This site asks a binder to meet two kinds of chemistry at once. The target, a colicin E3-like ribonuclease domain-containing protein from Mycobacteriales, presents nonpolar and aromatic side chains on its strands and nearby loops, right beside a run of aspartates. A binder has to cover the former while accommodating the charge of the latter.

Target sequence: MTYTPLPRDSPFLAGLERVSRNGGPHRFRDDDYIYEYDPTHGGELEIYNRQGYHRGVANVMTGEVIKPAVKGRRIDV

Starting nanobody: QVQLQESGGGLVQAGGSLRLSCAASEHFKPYLIAGWFRQAPGKEREFVAAINRIDGSTYYADSVKGRFTISRDNAKRTQYLQMSSLKPEDTAVYYCAATLEGDYPYSAEGYSYWGQGTQVTVSS

Here is the predicted structure of the unmutated complex.
């Protein structure tokens, strides 16, 4: 497992709102989705809808979807 | 707001071809399904074609099967609709659409983001 720190210069993340949290993964949002940074697997961005259900995995630099939703994967919103 | 921009519309003779493009703006929201819809004057907007960007699955309305081909260029954040053997009944405004959360790519209601439309006119 490779640990990859949150990139400082992601053009995609720059357009998102950073969510303040008491612990847990780095979280960002826009009007439609919640994004959590996963530093494992070389660094990925997990996408969740407003209800906290997983909707895909994106490239952290570009926001392009690279993996589909994982059934049953959730976060607390 | 998210921007999708269509291009490639125009006037063409029956039997001719056109290629429509839809480009997503830089930092466009994530999407999995890209689709095309069309609307002729006095008619309801109808599904034309869609593509899943990850696995390449394609979907077509029966009225265009064998004549239209949807494709993608993920590096350019662009999808294409190649239209061949065009008929006057293909005349419409063509809309690009995209969604991350659509389970049923045939319905306009499943698409979250829409372009402004491009006119295609097929003369007799």
């Amino acid at each position: 497992m490779t640990y990859t720190p949150l990139p400082r210069d992601s053009p995609f993340l720059a357009g998102l709102e950073r969510v303040s949290r008491n612990g847990g993964p780095h979280r960002f949002r826009d009007d439609d989705y919640i994004y959590e940074y996963d530093p494992t697997h070389g660094g990925e961005l997990e996408i969740y809808n407003r209800q906290g259900y997983h909707r895909g995995v994106a490239n952290v630099m570009t926001g392009e979807v690279i993996k589909p939703a994982v059934k049953g994967r959730r976060i607390d919103v | 707001q998210v921007q999708l921009q269509e291009s490639g519309g125009g006037l063409v003779q029956a039997g001719g071809s056109l290629r429509l493009s839809c480009a997503a703006s830089e930092h466009f929201k994530p999407y999995l399904i890209a689709g095309w819809f069309r609307q002729a004057p006095g008619k309801e907007r109808e599904f034309v074609a869609a593509i899943n960007r990850i696995d390449g699955s394609t979907y077509y309305a029966d009225s265009v099967k064998g004549r239209f081909t949807i494709s993608r260029d993920n590096a350019k954040r662009t999808q294409y609709l190649q239209m061949s053997s065009l008929k006057p009944e293909d005349t419409a405004v063509y809309y690009c659409a995209a969604t991350l959360e659509g389970d049923y790519p045939y319905s306009a209601e499943g698409y979250s983001y829409w372009g402004q439309g491009t006119q295609v006119t097929v003369s007799s």

Numbering runs sequentially along each chain, not by an antibody scheme. All structures here are computed, and each change in binding is a model's judgment of the predicted interface, not a measurement. Every mutant is built on the baseline, the best design so far, and compared with it.

## Mutant 1: His27Leu/Pro30Glu

In the binder's CDR1, His27 rests on target Pro11, and Pro30 sits against target Tyr33, Tyr35 and Ile47. Predicted binding is much weaker, and the baseline stands. The model cannot place this mutant reliably. Glu30 would push a charge into a largely nonpolar patch, though Leu27 may share the blame.

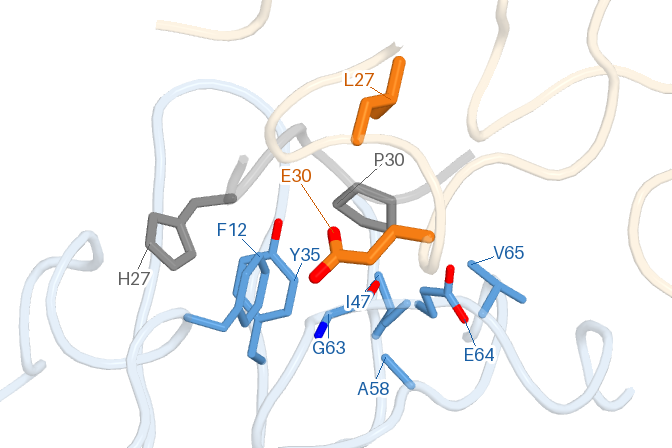
Pro30Glu and His27Leu overlaid on the baseline pose near target Phe12, Tyr35 and Ile47, with old side chains gray, new ones orange and target residues blue. Each close-up shows one of several predicted models, with close polar atoms joined by dashes; a bond that most other predictions lack is treated as absent in the text.

## Mutant 2: His27Phe/Glu101Arg

His27 touches target Pro11, while Glu101 in CDR3 hydrogen-bonds to target Tyr33 and lies against Arg55. The mutant is predicted to bind more tightly and becomes the baseline. Phe27 reaches target Pro11, Phe12 and Thr62, whereas Arg101 makes no lasting contact. Broader packing by the hydrophobic ring is the likelier cause, although the edits are not separated.

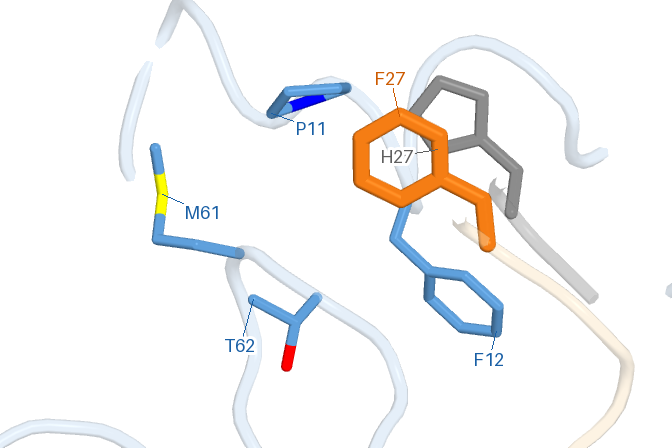
His27Phe beside target Pro11, Phe12, Met61 and Thr62.

## Mutant 3: Phe27Met/Ile54Asn

Phe27 covers target Pro11, Phe12 and Thr62, and Ile54 in CDR2 lies along target Val65, Ile66 and Lys67. Computed binding goes down sharply, so neither edit stays. No dependable pose emerges. Trading a ring for a flexible chain and a hydrocarbon for an amide could weaken both patches.

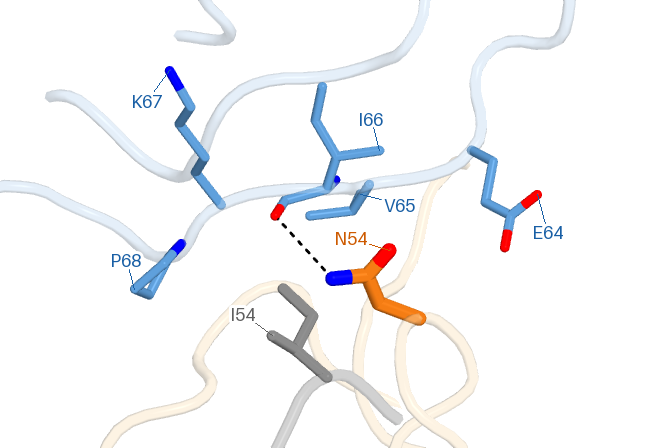
Ile54Asn beside target Val65, Ile66 and Lys67.

## Mutant 4: Phe27Leu/Tyr31Met

Phe27 holds the same patch, and binder Tyr31 only grazes target Val65. The pair is computed to be unfavorable and is dropped. Leu27 loses steady contact, Met31 still grazes Val65, and binder Ile54 picks up target Pro68. Leucine probably lacks the ring's reach.

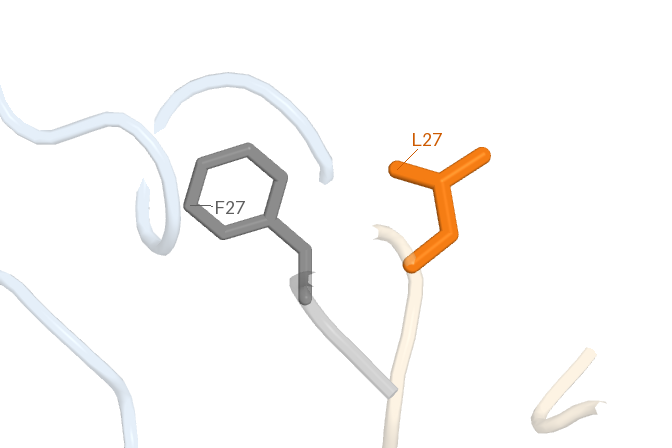
Phe27Leu, with the old binder overlaid on the new pose and no target residue near enough to draw.

## Mutant 5: Lys29Leu/Pro30Val

Lys29 leans on target Asp30 and forms salt bridges with Asp31 and Asp32, while Pro30 meets target Tyr33, Tyr35 and Ile47. This mutant is predicted to bind far more weakly and is set aside. Its placement is uncertain. Leucine cannot pair with carboxylates, and valine lacks proline's backbone constraint, so either loss could matter.

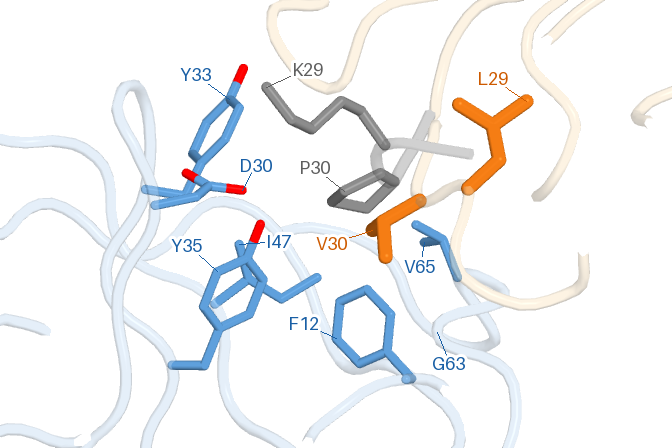
Pro30Val and Lys29Leu near target Asp30, Tyr33, Tyr35 and Ile47.

## Mutant 6: Leu100Pro/Tyr113His

In CDR3, Leu100 nestles among target Tyr33, Ile47, Arg55 and Val65, and Tyr113 hydrogen-bonds to target Asp32. The edits are predicted to be strongly deleterious, leaving the baseline unchanged. The model finds no convincing arrangement. Proline may distort the loop and underfill leucine's place, while the shorter histidine may fall short of Asp32.

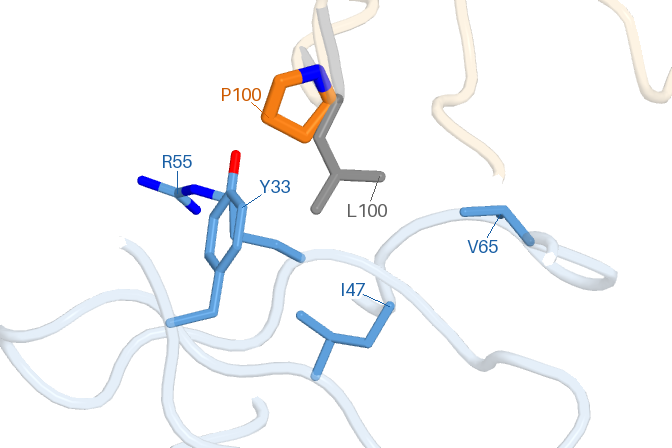
Leu100Pro overlaid on the baseline pose, with target Tyr33, Ile47, Arg55 and Val65.

## Mutant 7: Phe28Gly/Pro30Phe/Ile54Leu/Tyr113Asn

Phe28 brushes target Phe12, and Pro30 occupies the patch around target Tyr35. Ile54 follows target Val65 to Lys67, and Tyr113 bonds to target Asp32. Predicted binding is far weaker, and all four edits are discarded. Without a trustworthy pose, none can be singled out, though glycine plus the loss of proline could loosen CDR1.

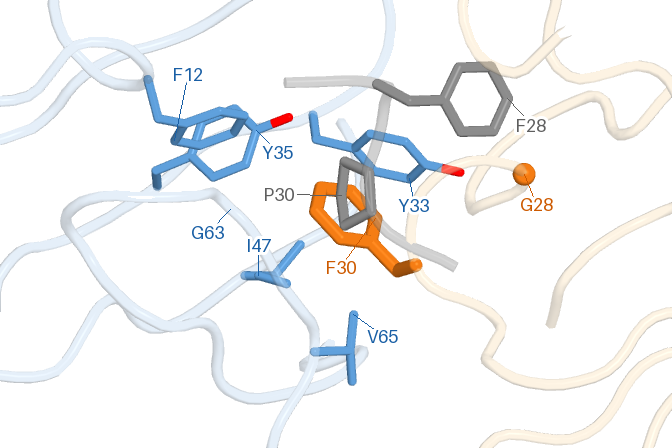
Pro30Phe and Phe28Gly near target Phe12, Tyr33, Tyr35 and Ile47.

## Mutant 8: Pro30Ile/Tyr31Phe/Leu32Ala/Ile54Leu

Pro30 and Ile54 contact the same patches, while binder Tyr31 and Leu32 skim target Val65. Computed binding goes down steeply, and the baseline holds. The pose is again unresolved. Every replacement of Pro30 so far accompanies a large loss, suggesting that hydrophobicity alone is not enough there.

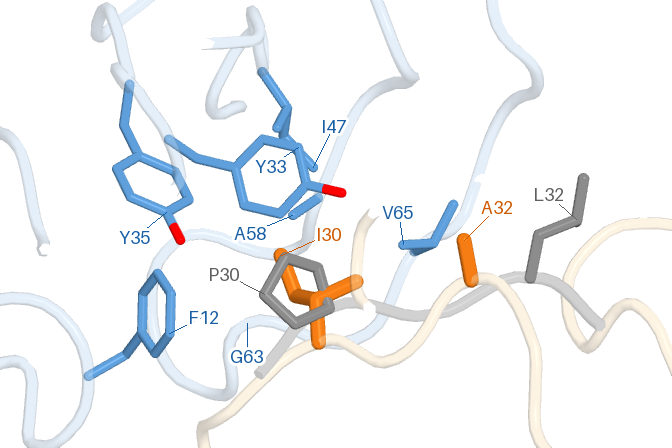
Pro30Ile and Leu32Ala near target Tyr33, Tyr35, Ile47 and Val65.

## Mutant 9: Ile54Leu/Ser112Lys

Ile54 lies on target Val65, Ile66 and Lys67, and Ser112 in CDR3 just reaches target Tyr33. Predicted binding is stronger, and both edits carry forward. Leu54 keeps the same neighbors, while Lys112 forms a salt bridge with target Asp32, a plausible source of the gain. Leu54 is evidently tolerated, which points to the other edits in mutants 7 and 8.

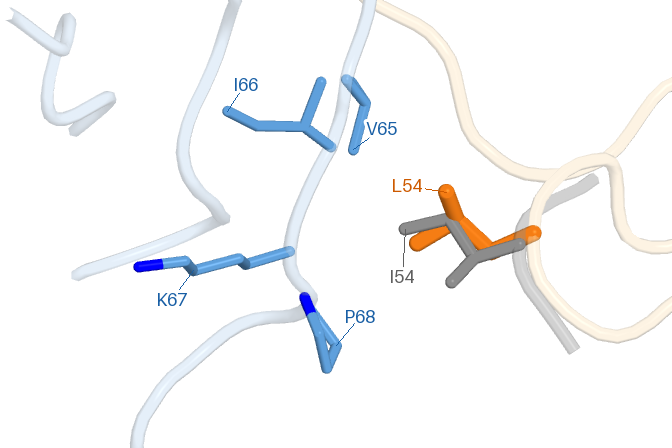
Ile54Leu beside target Val65, Ile66, Lys67 and Pro68.

## Mutant 10: Lys29Tyr/Tyr31Thr

Lys29 now pairs with target Asp30, Asp31 and Asp32, and Tyr31 is marginally in touch with target Val65. The change is computed to be highly unfavorable and is not kept. Tyr29 merely skims target Phe12, Asp30 and Gly63, and Thr31 skims Val65. Binder Pro30 gains target Phe12, but Phe27 loses target Thr62 and Tyr113 loses target Asp32. Removing the positive charge likely unsettles this side of the interface.

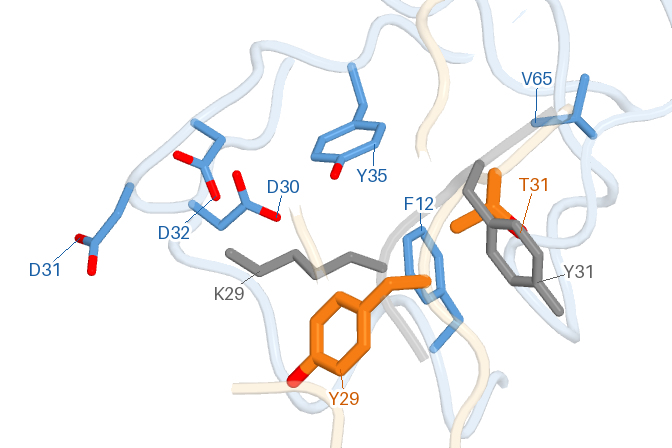
Lys29Tyr and Tyr31Thr near target Asp30, Asp31, Asp32 and Val65.

## Mutant 11: Arg53Trp/Leu54Gln

In CDR2, Arg53 lightly touches target Glu64 and Val65, and Leu54 rests along target Val65 to Lys67. The mutant is predicted to bind much more weakly and is rejected. No reliable complex is modelled. Glutamine, like asparagine earlier, may be too polar at position 54, and the bulky tryptophan could also interfere.

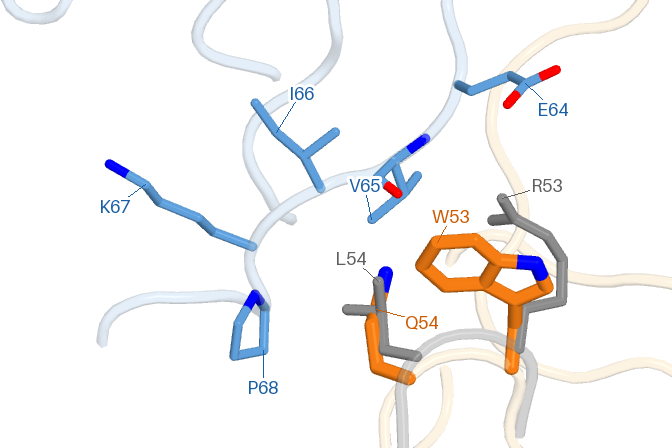
Leu54Gln and Arg53Trp overlaid on the baseline pose, along target Glu64 to Pro68.

## Mutant 12: Pro30Phe/Lys112Met

Pro30 sits on target Tyr33, Tyr35 and Ile47, and Lys112 pairs with target Asp32. Computed binding goes down by a wide margin, so the baseline remains. The model cannot settle on a pose. Phenylalanine may crowd proline's compact spot, and methionine cannot form the salt bridge.

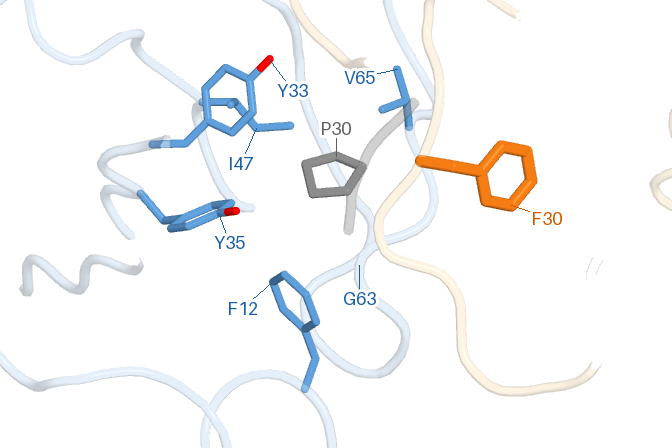
Pro30Phe near target Phe12, Tyr33, Tyr35 and Ile47.

## Mutant 13: Tyr31Leu/Arg53Leu

Both old residues are peripheral, with Tyr31 grazing target Val65 and Arg53 grazing target Glu64 and Val65. The pair is predicted to be beneficial and enters the baseline. Leu31 still only grazes Val65, and Leu53 has no persistent partner. The contacts do not explain the gain.

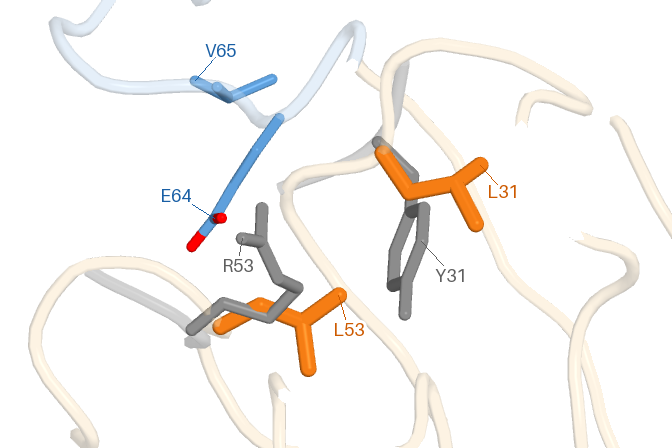
Arg53Leu and Tyr31Leu near target Glu64 and Val65.

## Mutant 14: Lys29Arg/Arg101Glu/Tyr104Arg/Ser107Thr

Lys29 bridges to the target's aspartates, while Arg101, Tyr104 and Ser107 in CDR3 have no consistent target contact. Computed binding goes up, making this the baseline. Arg29 pairs with target Asp30 and Asp32, and the restored Glu101 hydrogen-bonds to target Tyr33. Arg104 and Thr107 make no steady contact. Binder Pro30 loses target Tyr33, and Lys112 loses its salt bridge. The recovered hydrogen bond or arginine's broad charged group may outweigh these losses, but neither is tested alone.

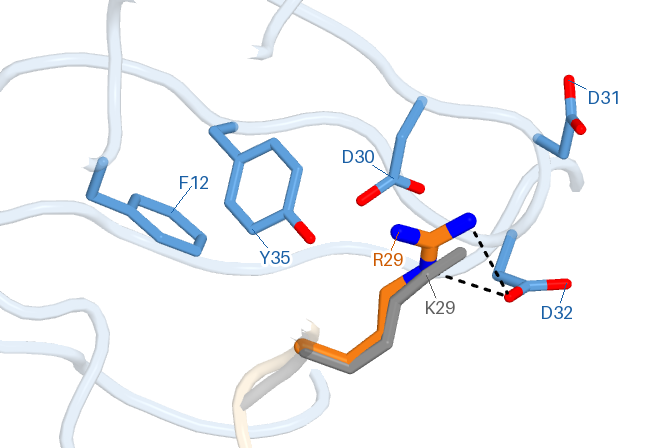
Lys29Arg beside target Asp30, Asp31 and Asp32.

## Mutant 15: Phe27Leu/Leu54Asp

Phe27 lies against target Pro11, Phe12 and Thr62, and Leu54 against target Ile66 and Lys67. Predicted binding is much weaker, and the edits are dropped. There is no credible pose to inspect. Any attraction between Asp54 and target Lys67 apparently fails to offset the nonpolar packing given up at the two positions.

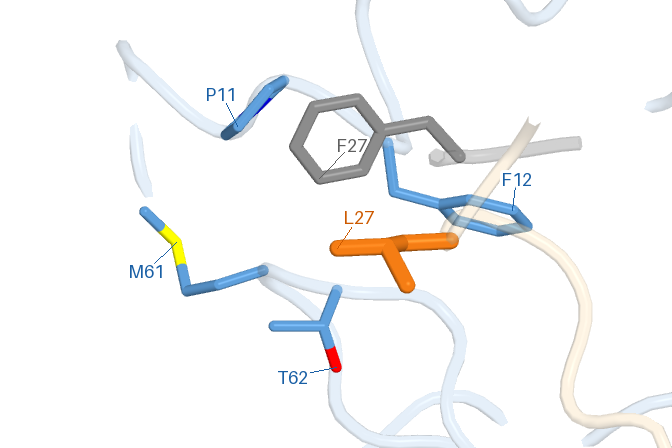
Phe27Leu overlaid on the baseline pose, with target Pro11, Phe12, Met61 and Thr62.

## Mutant 16: Phe27Leu/Arg29Tyr

Phe27 covers the patch at target Pro11, and Arg29 forms salt bridges with target Asp30 and Asp32. The combination is predicted to be severely deleterious, and the baseline is retained. Leu27 has no stable contact, and Tyr29 only brushes target Phe12, Asp30, Asp32 and Gly63. Binder Phe28 gains target Thr62 and Lys112 regains its salt bridge, but these seem poor compensation for the lost ring and charge.

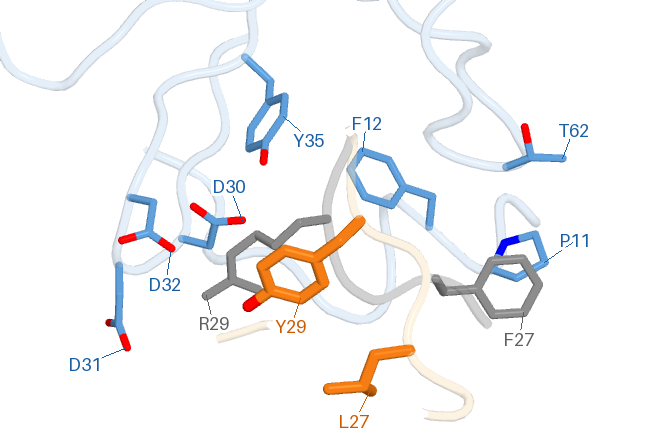
Arg29Tyr and Phe27Leu near target Pro11, Phe12, Asp30 and Asp32.

## What the target wants

Mutant 14 is the best design overall, with a confidently modelled interface and predicted binding far stronger than that of the starting nanobody.

Final sequence: QVQLQESGGGLVQAGGSLRLSCAASEFFRPLLIAGWFRQAPGKEREFVAAINLLDGSTYYADSVKGRFTISRDNAKRTQYLQMSSLKPEDTAVYYCAATLEGDRPYTAEGYKYWGQGTQVTVSS

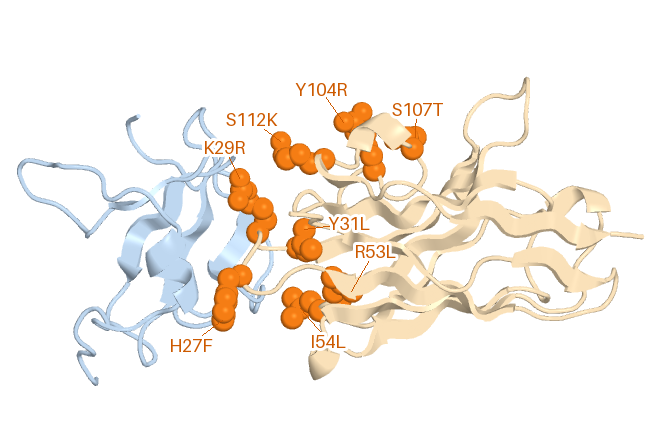
The final complex, with the target pale blue, the binder pale orange and side chains that differ from the start as orange spheres.

The predictions favor an aromatic ring at binder position 27, against target Pro11, Phe12 and Thr62, and proline at 30, against target Phe12, Tyr35 and Ile47. They favor a branched hydrophobic side chain at 54, along target Ile66 and Lys67, and keeping Leu100 against target Tyr33, Ile47 and Arg55.

For the target's aspartates, they favor lysine or arginine at binder position 29, with Tyr113 hydrogen-bonding to target Asp32 and Lys112 packed alongside. Binder Glu101 offers a hydrogen bond to target Tyr33, although a design without it also improves.

The edits to avoid are leucine or methionine at 27, uncharged residues at 29, any tested replacement of Pro30, and polar or acidic residues at 54. Because every mutant combines edits, these preferences are inferred from recurring patterns, and the case for Leu100, Lys112 and Tyr113 rests on fewer examples.